# Designing a minibinder for RecX

How can a small protein grip a surface where oily side chains lie among charged ones? This site on the regulatory protein RecX from Thermotogaceae mixes leucines, methionines and aromatic rings with acidic residues. A binder has to cover the nonpolar patches without stranding charges away from water.

The target sequence: MEKKNDDFQKALNYAKRLIRFRSRSRKEMEEKLILKGFHQDIIQRILELLEKSGYVDDEKFAYLYAYDMLTVHGYGPYRIKSKLKELKVEDYIIDDALERIMKEVDLFQIMEKTVKLHRIDRKKIGDFLYRRGFPGELIRMFDIEGGANR

The starting binder, 94 residues long: SKSPEEEVLDKAEKALDRMNFKSRLAAMLAKQLIRYAVKKMFENKLTLEQIEDVLEDVEGLNVDEIMKILLEAAKKYPGIGGAKKYKPRKRRRR

Backbone model:
């Protein structure tokens, strides 16, 4: 009983350090705790506590992750959605986050800024943006002025 | 009161809200595309008749069909696509 309480406190302290560094999805936190070697029943108790207290919140995580990936790192919605799915965030949460962000930002401005920042050669713009997860329809419209046939 | 650009944009986005897209992401992308196209048409001084002509064909279409119409309009009315028009050769190193 006291060993389990000591292990619980150790797990809680570790989780607090991870959250202090940056927000985490429930699944990411679970994986970190598993990797650190904590018992599964302790892990579930920690996750429930963190969710109840608001320290783990997949809706907030998805929004902040998507916003940062789009506006700071210049990744498109397809790549962002793919990454959030890998982190086991539910599809409706991902779509809610992307919808909120797209009401706030102009994807064409993001694409332009990203291309300029990375100094992408004009002939490579389409391929570059596609690999970053921008939709082909928007890329074709974006590239018409400068790309001609590309 | 609203500007002509805002009125056109509101009408176009409301029309998209009534359409049946394959996914929520497709609907979001269609809105981004329409917003961009409308902004560019006004920036390039297209008349309301020209803008209405482009947008009239959009109603009832899916994202791929909307894209094709906007790409055709971009060829007909230079400046709808992309950010700015300038000669690519001056920008390229030789």
């Amino acid at each position: 009983m006291e060993k389990k309480n000591d292990d619980f406190q150790k797990a809680l302290n570790y989780a607090k350090r991870l959250i202090r560094f940056r927000s985490r999805s429930r699944k990411e936190m679970e994986e970190k705790l598993i990797l650190k070697g904590f018992h599964q029943d302790i892990i579930q108790r920690i996750l429930e506590l963190l969710e109840k207290s608001g320290y783990v919140d997949d809706e907030k995580f998805a929004y902040l992750y998507a916003y940062d990936m789009l506006t700071v790192h210049g990744y498109g919605p397809y790549r962002i959605k793919s990454k959030l799915k890998e982190l086991k965030v539910e599809d409706y949460i991902i779509d809610d986050a992307l919808e909120r962000i797209m009401k706030e930002v102009d994807l064409f401005q993001i694409m332009e800024k990203t291309v300029k920042l990375h100094r992408i050669d004009r002939k490579k713009i389409g391929d570059f943006l596609y690999r970053r997860g921008f939709p082909g329809e928007l890329i074709r419209m974006f590239d018409i002025e400068g790309g001609a046939n590309r | 009161s609203k500007s002509p650009e805002e009125e056109v944009l509101d009408k176009a986005e409301k029309a998209l809200d009534r359409m049946n897209f394959k996914s929520r992401l497709a609907a979001m992308l269609a809105k981004q595309l329409i917003r961009y196209a409308v902004k560019k048409m006004f920036e390039n001084k297209l008349t309301l008749e020209q803008i209405e002509d482009v947008l009239e064909d959009v109603e009832g279409l899916n994202v791929d069909e909307i894209m094709k119409i906007l790409l055709e309009a971009a060829k007909k009315y230079p400046g709808i696509g992309g950010a700015k028009k300038y000669k690519p050769r001056k920008r390229r190193r030789r």

Every structure and binding effect here is inferred by computation, and none is measured. Each design mutates the best binder so far, called the parent. Mutations always belong to the binder.

## 1. N62->D + K84->G

Both residues sit in loops, with no lasting hold on the target. What would you expect from mutating them?

Expect stronger binding, probably. Neither replacement makes a steady contact either, so the contacts leave the gain unexplained. Both mutations pass into the new parent.

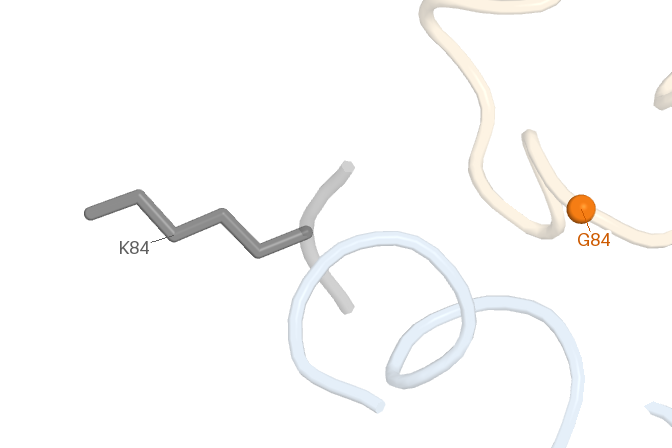
K84->G with the old binder laid onto the new pose, the old side chain gray and the new residue orange; target residues, blue in close-ups, are too distant to be drawn here. These views use one predicted model apiece and draw its polar contacts as dashes; the text goes by what most predictions agree on, which may be fewer bonds.

## 2. Q32->S + V63->I

Q32, in helix 2, hydrogen-bonds to the backbone of target M102, V105 and L107 and packs against L107. V63, in helix 4, rests on target E137. Which way does predicted affinity move?

Downward, and the parent stays. I63 still meets E137, but S32 only grazes the target, and binder L33 loses target L138. Serine is probably too short to reach that backbone, though the pairing leaves the blame uncertain.

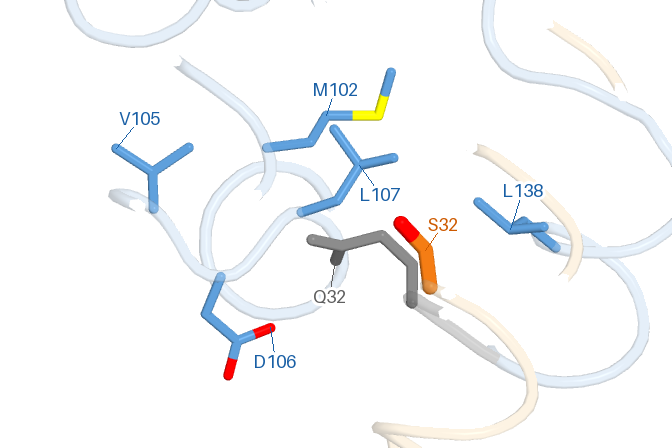
Q32->S beside target M102, V105, D106, L107 and L138.

## 3. L70->E

L70, in helix 4, lies against target M141. True or false: with glutamate there, predicted binding falls below the parent's.

True, and the model no longer settles on a reliable pose. A charge is likely a poor partner for the oily methionine, especially with acidic target E145 nearby. Leucine stays.

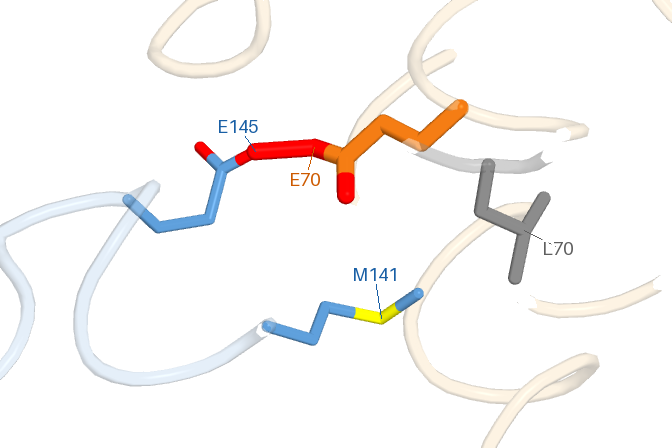
L70->E beside target M141 and E145.

## 4. M67->F

M67, also in helix 4, packs against target E137 and R140. What would you expect from an aromatic ring here?

Expect roughly unchanged binding. F67 keeps those partners and adds target M141, which binder L33 loses. One contact seems to be traded for another, and the parent stands.

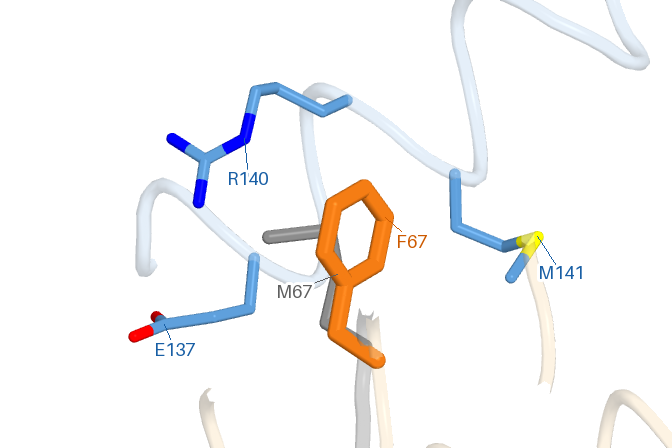
M67->F beside target E137, R140 and M141.

## 5. Q32->F

This time the glutamine that hydrogen-bonds to the target's backbone gives way to a large nonpolar residue. Where does predicted affinity go?

Down, so Q32 remains. F32 packs against target L107, F108 and L138 but cannot form the hydrogen bonds, and binder L29 loses target Y78. The position may need something close to glutamine in shape and polarity.

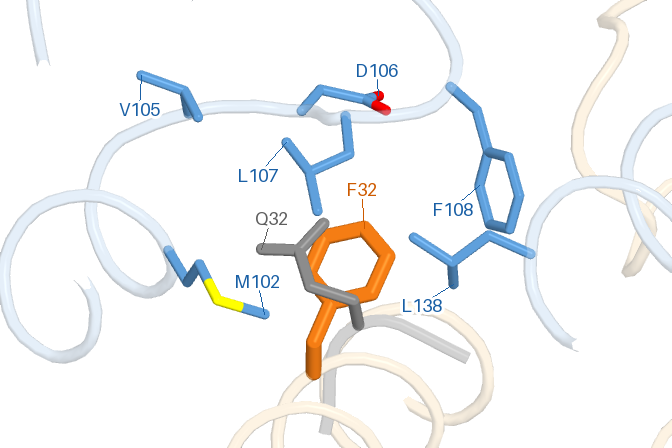
Q32->F beside target M102, V105, D106, L107, F108 and L138.

## 6. M28->Y + Y36->I

In helix 2, M28 lies across target D95, L98, E99 and M102, while Y36 packs against target F108 and M141 and hydrogen-bonds to E145. True or false: this design is predicted to bind less well than the parent.

True, and it is set aside. Its placement on the target becomes uncertain. A rigid ring may crowd position 28, or isoleucine may leave a gap at 36; the pair cannot tell us which.

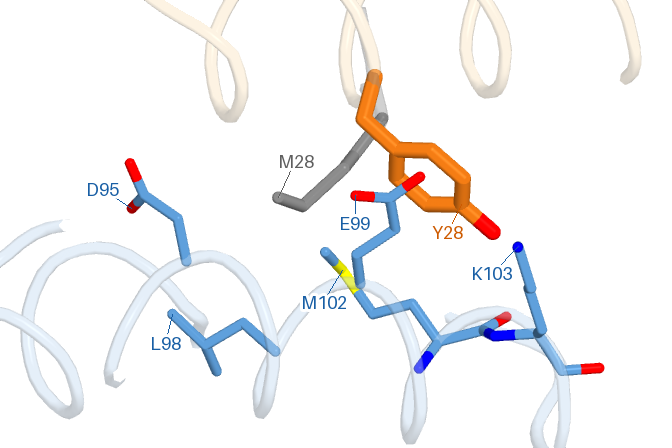
M28->Y beside target D95, L98, E99, M102 and K103.

## 7. D64->Q

D64, in helix 4, holds its negative charge close to that of target E137. What would you expect from a neutral replacement?

Expect about the same binding. Q64 merely brushes E137, which suggests that the repulsion costs little, perhaps because water screens it. The parent is retained.

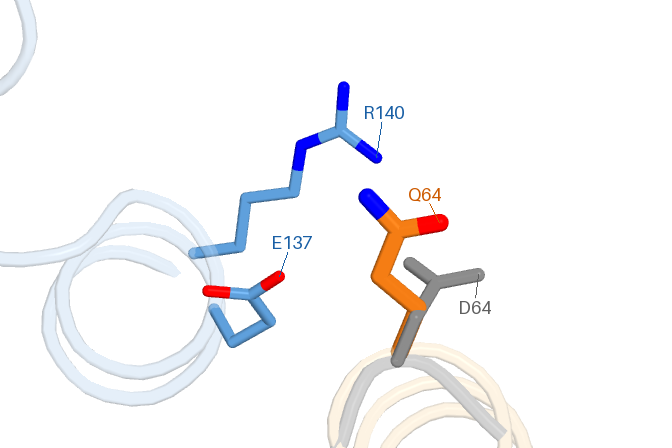
D64->Q beside target E137 and R140.

## 8. L33->M + V63->F

L33, in helix 2, packs against target L138 and M141, and V63 against target E137. Which direction does predicted affinity take with these longer side chains?

It stays about level, and neither mutation is kept. M33 adds E137 to its partners and F63 still touches E137, while binder K40 loses a salt bridge to target E145. Both positions appear to tolerate other nonpolar residues.

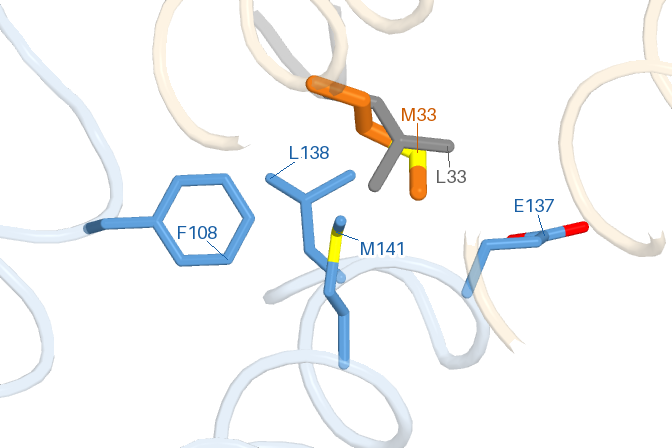
L33->M beside target F108, E137, L138 and M141.

## 9. R24->E + I80->V

R24, in helix 2, packs against target D95 and D96 and forms salt bridges with D96 and E99. I80, in a loop, just skims target M141. True or false: predicted binding drops below the parent's.

True, by a wide margin. No dependable pose emerges, and the design is dropped. Placing a negative charge against an acidic cluster is the likely cause, although R24->E is not tested alone.

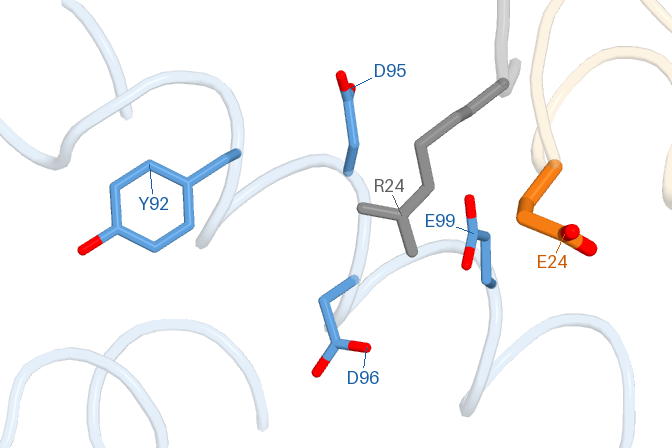
R24->E beside target Y92, D95, D96 and E99.

## 10. Y36->F + K85->F

Y36 sets its ring on target F108 and M141 and its hydroxyl on E145. K85, in a loop, hardly reaches target R150. What would you expect from phenylalanine at both?

Expect little change, so the parent continues. F36 keeps the packing without the hydrogen bond, and binder K40 loses its salt bridge. Meanwhile F85 finds target V115 and I125, and binder G82 makes a backbone hydrogen bond with M141. Gains and losses may cancel.

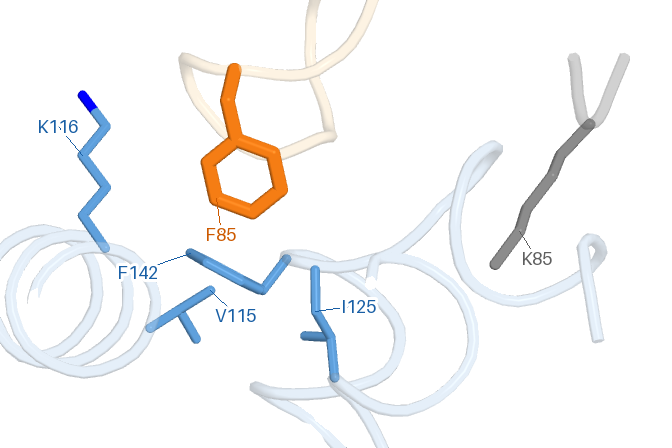
K85->F beside target V115, K116, I125 and F142, with the old binder laid onto the new pose.

## 11. D64->E + M67->I

D64 faces the like charge of target E137, and M67 packs against E137 and target R140. Which way does predicted affinity move?

Hardly at all, and the parent stays. The binder shifts: E64, still near E137, forms a salt bridge with R140, and I67 rests on E137 and target M141. Binder Y36, G82 and G84 gain hydrogen bonds to the target's backbone, while K40 loses its salt bridge. New contacts evidently need not add up to a predicted gain.

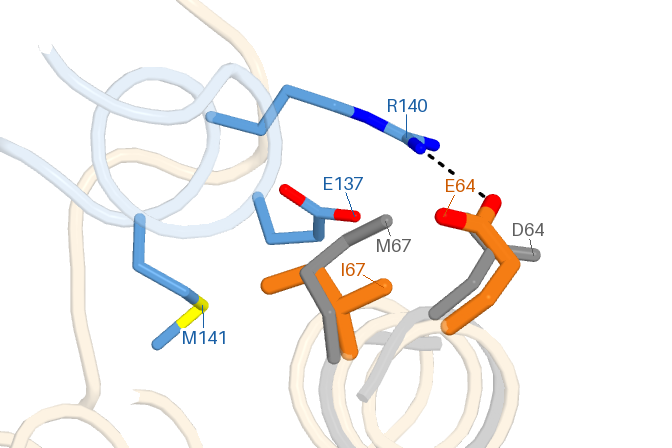
M67->I and D64->E beside target E137, R140 and M141.

## 12. K39->M

K39, in helix 2, makes only glancing contact with target D106 and Q109. True or false: with methionine, the binder is predicted to fall short of the parent.

True, so lysine remains. M39 finds no steady partner, and binder Q32 loses its hydrogen bond to target V105. Lysine's attraction to D106 may help seat the helix even without close contact.

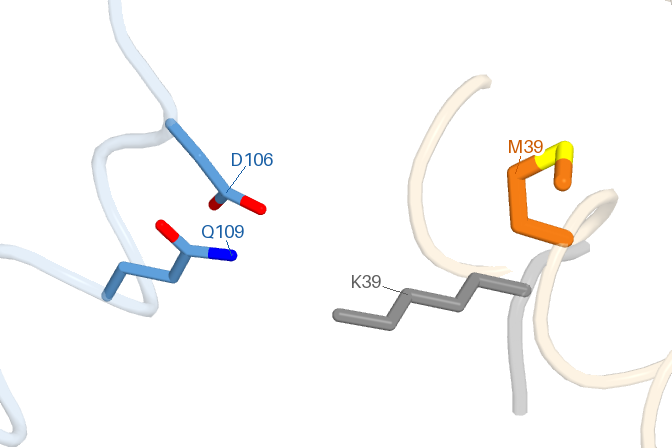
K39->M beside target D106 and Q109.

## 13. M28->K + G81->A

M28 spans target D95, L98, E99 and M102. G81, in a loop, lightly touches target I144 and E145. What would you expect from this pair?

Expect much stronger binding; this becomes the parent. The pose shifts, with K28 packing against E99 and M102 and A81 making no steady contact. Binder L25 moves from target Y78 to L98, R24 moves its packing from D95 and D96 to E99, and L33 gains target E137.

Lysine plausibly suits the spot by offering a slender, flexible chain to M102 and a positive tip to the acidic surroundings, despite the like charge of target K103. Still, neither mutation can claim the gain alone.

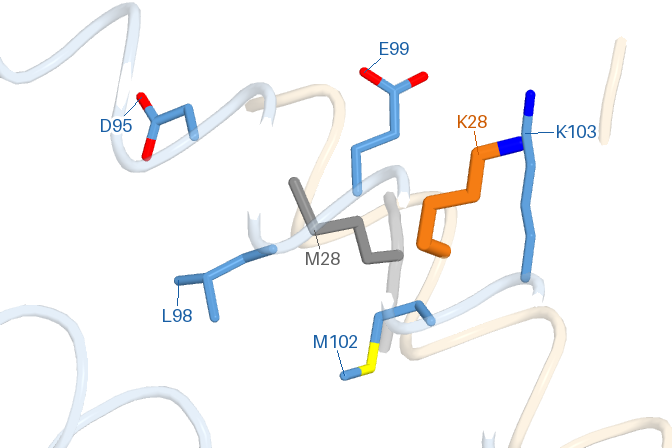
M28->K beside target D95, L98, E99, M102 and K103.

## 14. Q32->E + K45->I

In the new parent, Q32 still hydrogen-bonds to the backbone of target M102, V105 and L107, and loop residue K45 lies against target E145. Where does predicted affinity go?

It stays about where it is, and neither mutation is adopted. E32 packs against M102 without the hydrogen bonds, and I45 still meets E145. Binder L25 regains target Y78, while binder I51 loses target M141. Unlike serine or phenylalanine, glutamate preserves glutamine's shape, which may be enough here, though the changed pose and second mutation blur the comparison.

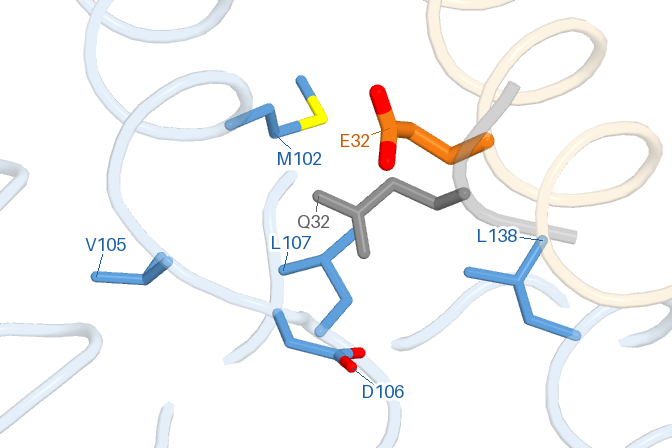
Q32->E beside target M102, V105, D106, L107 and L138.

## 15. L29->N

L29, in helix 2, packs against target P135. True or false: with polar asparagine, predicted binding is weaker than the parent's.

False; the prediction improves, and N29 joins the parent. It keeps the P135 contact and hydrogen-bonds to target Y78. Binder L25 now packs against target P77 and Y78, R24 regains target D95, and K28 no longer sits close to target K103. The small amide probably gives the tyrosine a polar partner while letting the helix settle.

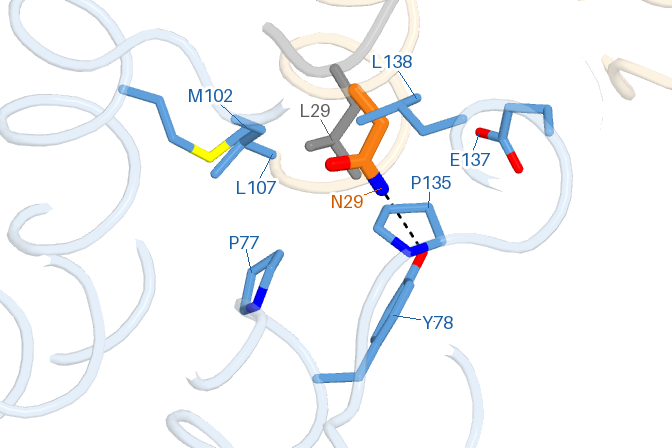
L29->N beside target P77, Y78, M102, L107, P135, E137 and L138.

## 16. R24->L + L33->N

R24 packs against target D95 and forms salt bridges with D96 and E99, while L33 covers target E137, L138 and M141. What would you expect from this pair?

Expect far weaker binding, with no trustworthy pose, so the parent stands. Leucine cannot form salt bridges, and asparagine is a poor cover for an oily patch. Either loss, or both, could be responsible.

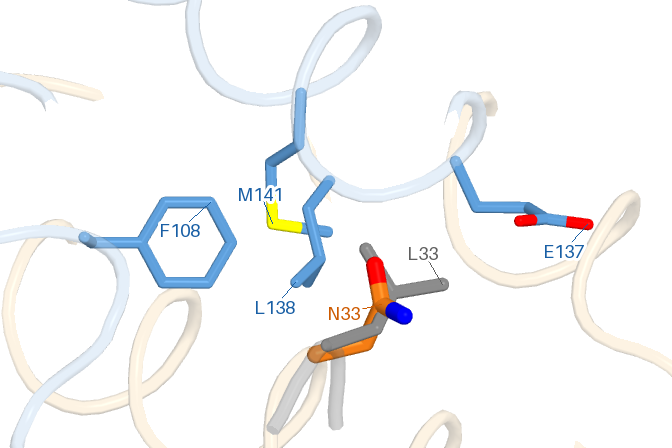
L33->N beside target F108, E137, L138 and M141.

## What this target wants

Design 15 is the best overall, with a confidently modelled interface and far better predicted binding than the start. It carries M28->K + L29->N + N62->D + G81->A + K84->G.

Its sequence: SKSPEEEVLDKAEKALDRMNFKSRLAAKNAKQLIRYAVKKMFENKLTLEQIEDVLEDVEGLDVDEIMKILLEAAKKYPGIAGAGKYKPRKRRRR

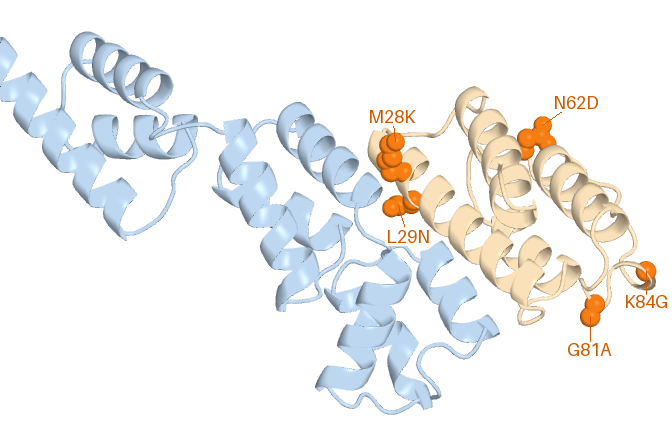
The final complex, with the target pale blue, the binder pale orange and side chains that differ from the start as orange spheres.

Binder helix 2 carries most of the interface. At one end, the predictions favor R24 against target D96 and E99, nonpolar L25 against target P77, Y78, L98 and M102, and flexible K28, whose benefit is seen only alongside A81. In the middle, they favor a small hydrogen-bonding residue at 29 for target Y78, a glutamine-shaped one at 32, and a nonpolar one at 33 over target L138 and M141. Farther along, they favor keeping an aromatic ring at 36 against target F108, and lysine at 39. Binder K40 pairs with target E145.

In the final pose, binder L46, Q50, V54 and V58 pack along the target helix running from E137 to E145, and binder D57 pairs with target R140, though none of these is tested by mutation.

The predictions disfavor losing the positive charge at 24, a tiny or bulky residue at 32, a polar one at 33 and an acidic one at 70, with the caution that several of these lessons come from paired mutations.